Researcher: The surface this nanobody covers is a mostly helical patch on an L7Ae/L30e/S12e/Gadd45 family protein from Bacillota, with hydrophobic side chains flanked by charged ones.

The target sequence is: MPTSMQTLLGFAKKAGKLAAGESAVEAMLKRGIVNLVILAEDLPEKRKSYWLRRCDHLNVDSLTLGTKDELGRALGLSPRSILAVTDTQMAQAIKLKGKQIT

The starting nanobody, numbered sequentially and not by an antibody scheme, is: QVQLVESGGGLVQAGGSLRLSCAASGYTSSISFYGWFRQAPGKEREGVAAMDLELGILLYADSVKGRFTISRDKGKNTVYLQMDSLKPEDTATYYCAAAVDGEGYSPFDHWGQGTQVTVSS

Co-folded model of the target and the binder:
Amino acid sequence: MPTSMQTLLGFAKKAGKLAAGESAVEAMLKRGIVNLVILAEDLPEKRKSYWLRRCDHLNVDSLTLGTKDELGRALGLSPRSILAVTDTQMAQAIKLKGKQIT
Amino acid sequence: QVQLVESGGGLVQAGGSLRLSCAASGYTSSISFYGWFRQAPGKEREGVAAMDLELGILLYADSVKGRFTISRDKGKNTVYLQMDSLKPEDTATYYCAAAVDGEGYSPFDHWGQGTQVTVSS
Repeated sequence: MPTSMQTLLGFAKKAGKLAAGESAVEAMLKRGIVNLVILAEDLPEKRKSYWLRRCDHLNVDSLTLGTKDELGRALGLSPRSILAVTDTQMAQAIKLKGKQIT
Repeated sequence: QVQLVESGGGLVQAGGSLRLSCAASGYTSSISFYGWFRQAPGKEREGVAAMDLELGILLYADSVKGRFTISRDKGKNTVYLQMDSLKPEDTATYYCAAAVDGEGYSPFDHWGQGTQVTVSS
């Protein structure tokens, strides 16, 4: 995961616009405030499929980015398998950088 | 090496304005992000505003949207934070930070020493 993506994720967390972990993300999805879901690359395929279908059903954008360890480090946390971004502008910036990575 | 020096802090009454400056020096051509953060006593440091130089995008925390503006003077390698309609809850030490592309795995690797902003009722 590029340094610039780590920086953007870290800023989103520090600005109060990124939640981490399955319980937090599920709660935010139920409130309808999520603009982007980020899934770790090393999530088991069954778990990835579950979240992708849930996001599709809720019409919420998703992407796969980094390992659990990389996502955790970007946020100053232990490994995290799933993130939710709750700010439109920050979600758009993350998606743009994600396209540059591939 | 990148060095960052903040200035422009002070005491101001609620509703007032301040402009913070962050002068960058050293190997500044590799900077890909500037950020402003703040920390009040007993609280975690929080992100306030950022400038993504690769995308040309400005980012703001909700608590400051519409009141604070980040900008940059390329010729002076200086980043600014214009703070308008200040509130007592904006009282904090404000830090300028920079990220250099290709360095480290932690967000923002270079930090200034901070400048105090105090907003009185």

How do they fit together?

Modeller: All the structures and outcomes here are computed predictions, and none comes from an experiment. The binder's Phe37, Ala50, Leu59 and Phe108 gather around target Phe11, while salt bridges reach target Lys17, Asp87 and Lys97. Each round is compared with the incumbent, the best design so far.

Researcher: The first mutation is leucine 55 to tyrosine, in CDR2. The leucine rests against target Ala93, Leu96 and Lys97. What happens?

Modeller: Predicted affinity falls sharply. Tyr55 trades those contacts for a hydrogen bond and packing with target Gln100, and binder Phe33 loses target Ser4. The ring is probably too large for the leucine's place on the helix.

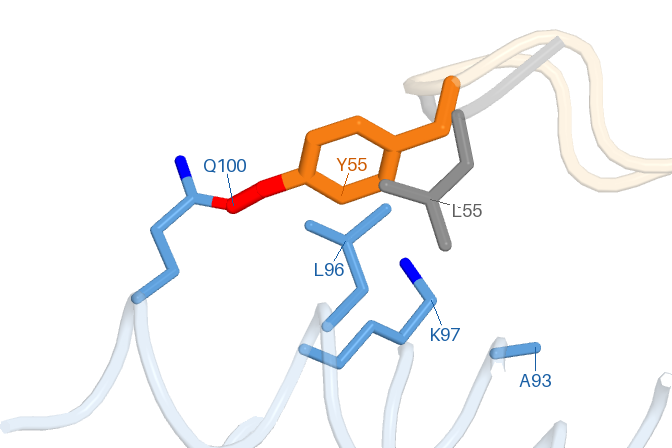
Leucine 55 to tyrosine, with the old side chain gray, the new one orange, and target Ala93, Leu96, Lys97 and Gln100 blue. In every panel, a dashed line is a polar contact in that particular model; a bond that most other predictions lack is treated as absent in the text.

Researcher: What about leucine 55 to serine, with alanine 50 to arginine and serine 106 to threonine? Ala50 in CDR2 touches target Phe11, while Ser106 in CDR3 has no consistent partner.

Modeller: The calculation strongly disfavors the combination. The binder cannot be placed reliably, so no contacts explain this and no single mutation takes the blame.

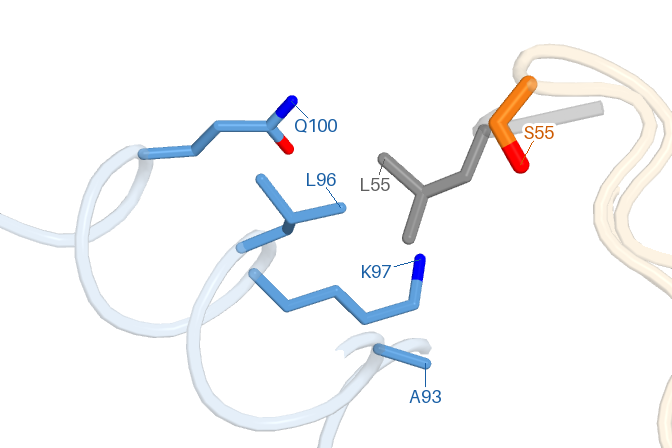
Leucine 55 to serine, overlaid on the earlier pose, with target Ala93, Leu96, Lys97 and Gln100.

Researcher: And alanine 50 to valine alone, at that contact with target Phe11?

Modeller: Predicted affinity is lower. Val50 still meets the ring, but binder Phe33 loses target Lys97. The extra bulk may shift a close fit.

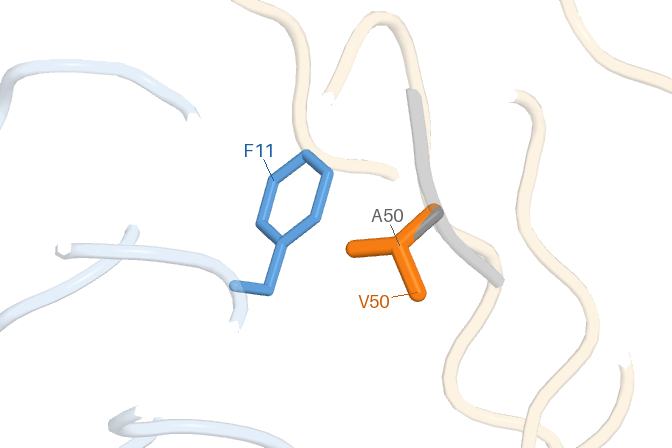
Alanine 50 to valine, beside target Phe11.

Researcher: In CDR3, Glu103 only grazes target Thr3. What does glutamate 103 to threonine do?

Modeller: It is predicted to be neutral, so the starting design stays. Threonine grazes the same residue, suggesting that the charge contributes little here.

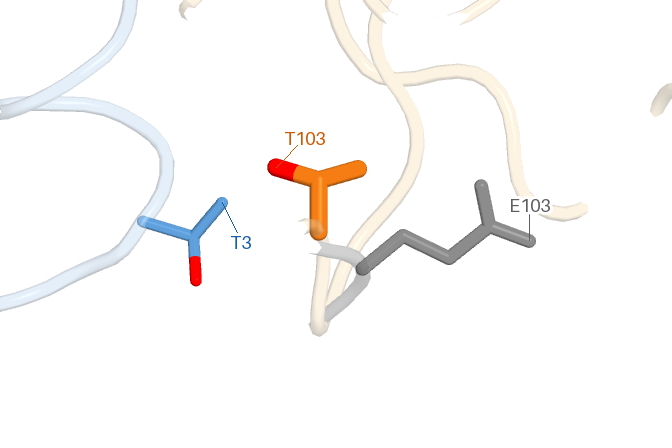
Glutamate 103 to threonine near target Thr3, with the old binder overlaid on the new pose.

Researcher: Pro107, in the same loop, lies against target Gly10. How does proline 107 to tyrosine fare?

Modeller: Predicted affinity is about the same, and the mutation is not kept. Tyr107 only brushes target Gln6, Thr7 and Ala74, apparently finding nowhere to bury its ring.

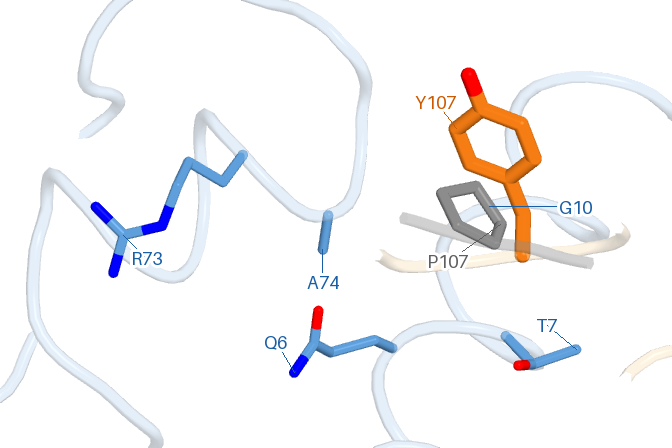
Proline 107 to tyrosine, with target Gln6, Thr7, Gly10 and Ala74.

Researcher: And proline 107 to glycine, at that same spot by target Gly10?

Modeller: Predicted affinity rises, making this the incumbent. Gly107 makes only faint contact with target Thr7, so packing does not explain the gain. A more flexible backbone may let the loop settle better.

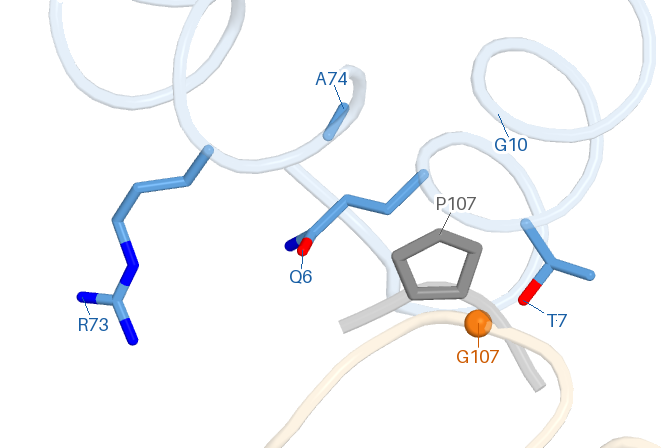
Proline 107 to glycine, with target Gln6, Thr7, Gly10 and Ala74.

Researcher: Back in CDR2, Ile57 leans on target Ala93. What comes of isoleucine 57 to glutamate?

Modeller: The modelled interaction gets weaker. Glu57 makes no lasting contact, probably because a carboxylate is a poor partner for alanine's methyl group.

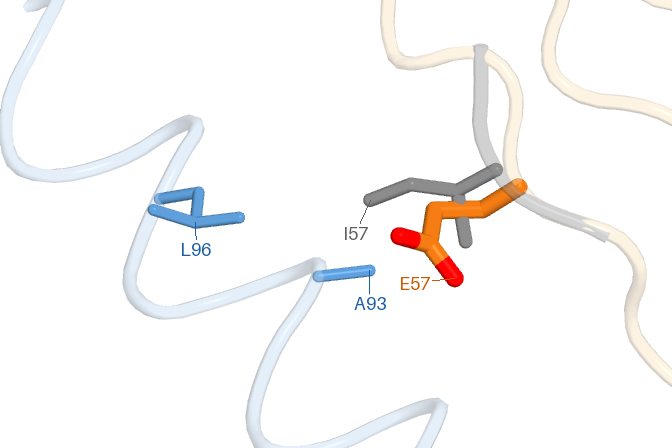
Isoleucine 57 to glutamate, with target Ala93 and Leu96.

Researcher: What about glycine 107 to threonine, where the glycine just reaches target Thr7?

Modeller: That is predicted to be deleterious. Thr107 skims target Thr7, Gly10 and Ala74, which seems too little to repay the loss of glycine's flexibility.

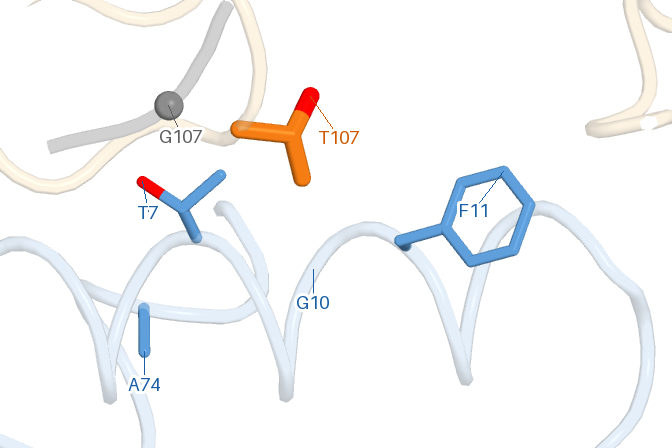
Glycine 107 to threonine, with target Thr7, Gly10, Phe11 and Ala74.

Researcher: Leu58 in CDR2 makes marginal contact with target Gln89. How does leucine 58 to isoleucine compare?

Modeller: It is disfavored by the calculation. Ile58 has the same marginal contact, so the interface offers no clear explanation.

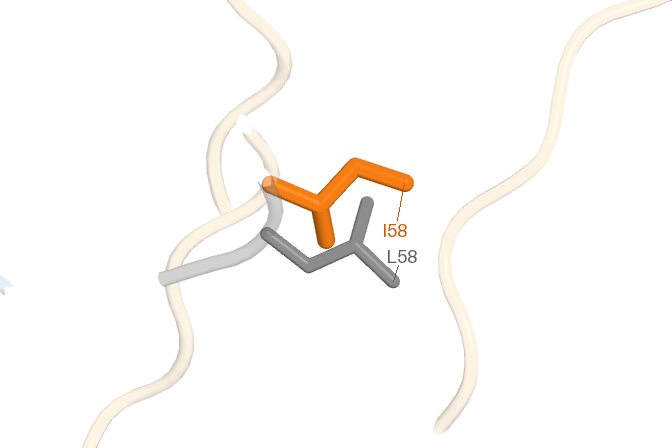
Leucine 58 to isoleucine, with no target residue near enough to draw.

Researcher: This round combines aspartate 52 to tryptophan and leucine 59 to valine in CDR2 with aspartate 101 to leucine in CDR3. Asp52 forms a salt bridge with target Lys97, Leu59 touches target Phe11, Gln89 and Met90, and Asp101 grazes target Thr3.

Modeller: Predicted affinity falls. Trp52 spreads over target Ser4, Leu8, Ala93 and Lys97 but cannot form the salt bridge. Val59 loses target Phe11, Leu101 has no stable partner, and binder Phe33 and Leu55 both leave target Lys97. Any of these losses could contribute.

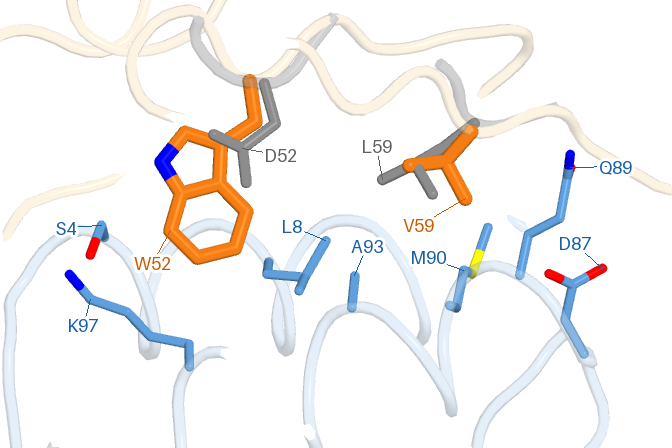
Leucine 59 to valine and aspartate 52 to tryptophan, with target Ser4, Leu8, Gln89, Met90, Ala93 and Lys97.

Researcher: Phe33 in CDR1 sits against target Ser4, Thr7, Leu8 and Lys97. What follows from phenylalanine 33 to aspartate?

Modeller: The modelled interaction gets much weaker. Asp33 hydrogen-bonds to target Ser4 and Thr7 but loses Leu8 and Lys97. Although other hydrogen bonds appear, binder Glu54 loses its salt bridge to target Lys97, and binder Phe108 leaves target Phe11. Polar contacts apparently cannot replace hydrophobic cover here.

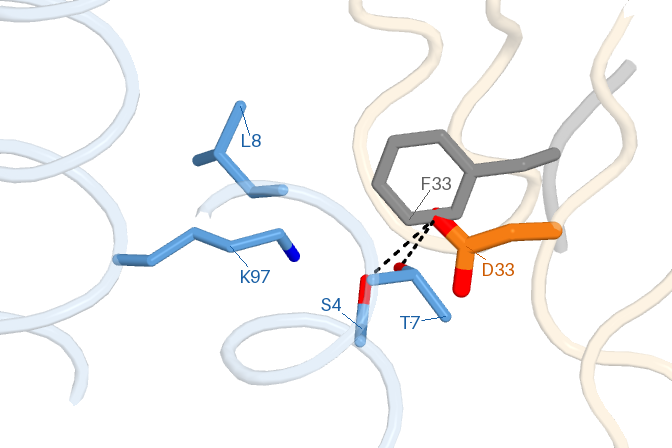
Phenylalanine 33 to aspartate, with target Ser4, Thr7, Leu8 and Lys97.

Researcher: And leucine 59 to histidine, where the leucine meets target Phe11, Gln89 and Met90?

Modeller: The calculation favors it, and it joins Gly107 in the incumbent. His59 lies against target Leu8, Phe11 and Met90. The backbone of binder Tyr60 gains a hydrogen bond to target Lys17, while binder Asp62 loses its packing there. A flat ring may fit this site better than a branched chain.

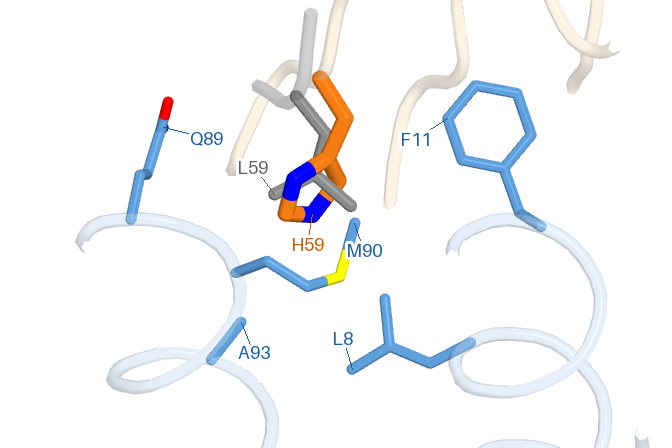
Leucine 59 to histidine, with target Leu8, Phe11, Gln89 and Met90.

Researcher: What does phenylalanine 33 to asparagine do, replacing the ring that spans target Ser4, Thr7, Leu8 and Lys97?

Modeller: Predicted affinity is far lower. Asn33 retains only target Thr7, and binder Asp62 loses its salt bridge to target Lys17. Since asparagine is uncharged, lost hydrophobic bulk is the likely problem it shares with aspartate.

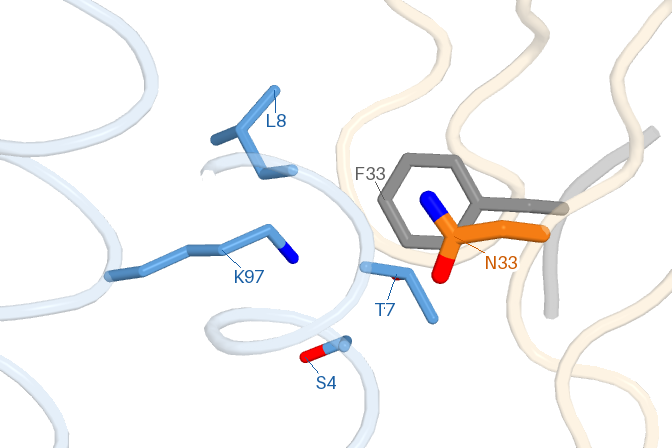
Phenylalanine 33 to asparagine, with target Ser4, Thr7, Leu8 and Lys97.

Researcher: In this incumbent, the backbone of Leu58 hydrogen-bonds to target Gln89. What about leucine 58 to methionine?

Modeller: Predicted affinity is essentially unchanged, so leucine stays. Met58 keeps the bond, which does not directly involve the side chain.

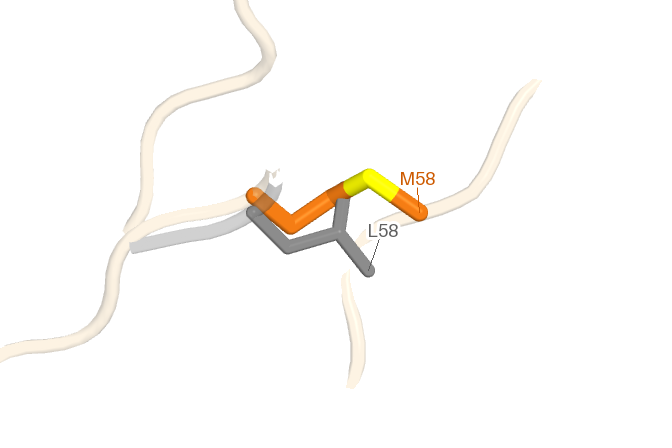
Leucine 58 to methionine, with no target residue within drawing range.

Researcher: Now come serine 32 to histidine and phenylalanine 33 to methionine in CDR1, with isoleucine 57 to valine. Ser32 has no regular contact, Phe33 covers target Ser4, Thr7, Leu8 and Lys97, and Ile57 touches target Ala93.

Modeller: Together they are predicted to be beneficial, and all three are carried forward. His32 rests on target Thr3, Ser4 and Thr7, hydrogen-bonding to Thr7, while Met33 keeps target Thr7 and Leu8. Binder Val57 and His59 reach target Gln89, and binder Leu55 picks up target Ala93. Histidine may extend the interface while methionine preserves hydrophobic cover, but their individual effects are unknown.

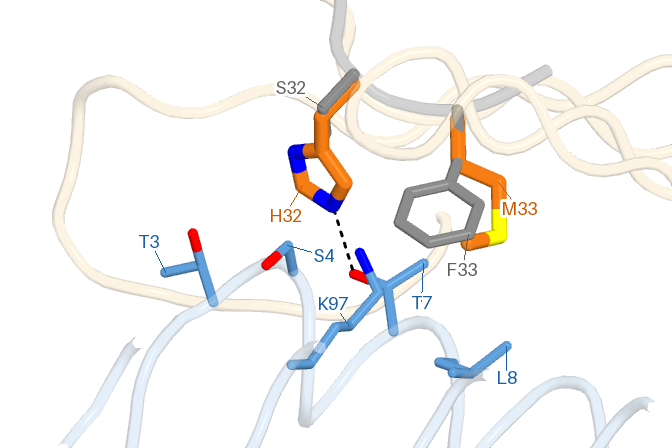
Phenylalanine 33 to methionine and serine 32 to histidine, with target Thr3, Ser4, Thr7, Leu8 and Lys97.

Researcher: What about aspartate 52 to glutamine, at the salt bridge with target Lys97?

Modeller: Predicted affinity falls steeply. Gln52 touches target Leu8 instead, binder Met33 loses that leucine, and binder His32 loses target Thr3 and its hydrogen bond to Thr7. The aspartate probably both pairs with the lysine and leaves room for CDR1.

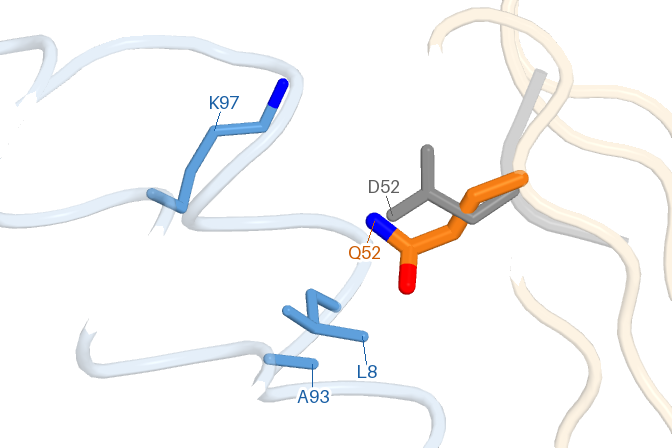
Aspartate 52 to glutamine, with target Leu8, Ala93 and Lys97.

Researcher: Which design is best overall?

Modeller: The one carrying serine 32 to histidine, phenylalanine 33 to methionine, isoleucine 57 to valine, leucine 59 to histidine and proline 107 to glycine. Its predicted affinity is far higher than the starting design's, and its interface is modelled with confidence.

Its sequence is: QVQLVESGGGLVQAGGSLRLSCAASGYTSSIHMYGWFRQAPGKEREGVAAMDLELGVLHYADSVKGRFTISRDKGKNTVYLQMDSLKPEDTATYYCAAAVDGEGYSGFDHWGQGTQVTVSS

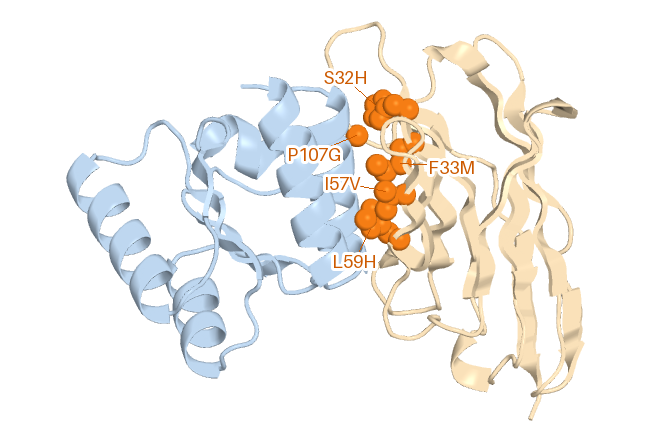
The final complex, with the target pale blue, the binder pale orange and the changed side chains as orange spheres.

Researcher: So what does this target want from a binder?

Modeller: The predictions favor a close fit around target Phe11, made by binder Phe37, Phe108, a small Ala50 and the ring of His59. Along target Thr3 to Leu8, they favor a hydrophobic side chain at binder position 33 and glycine at 107. His32, Met33 and Val57 are supported only as a set.

Target Lys97 is paired with the acidic Asp52 and Glu54 of the binder, whose Leu55 covers the same helix. Binder Asp62 and Lys65 add salt bridges to target Lys17 and Asp87, though no round tests them.

On the binder, the calculations argue against small polar residues at 33, extra bulk at 50, replacing Asp52, tyrosine at 55, glutamate at 57 and isoleucine at 58. At 33 and 55, new hydrogen bonds do not appear to make up for lost hydrophobic packing.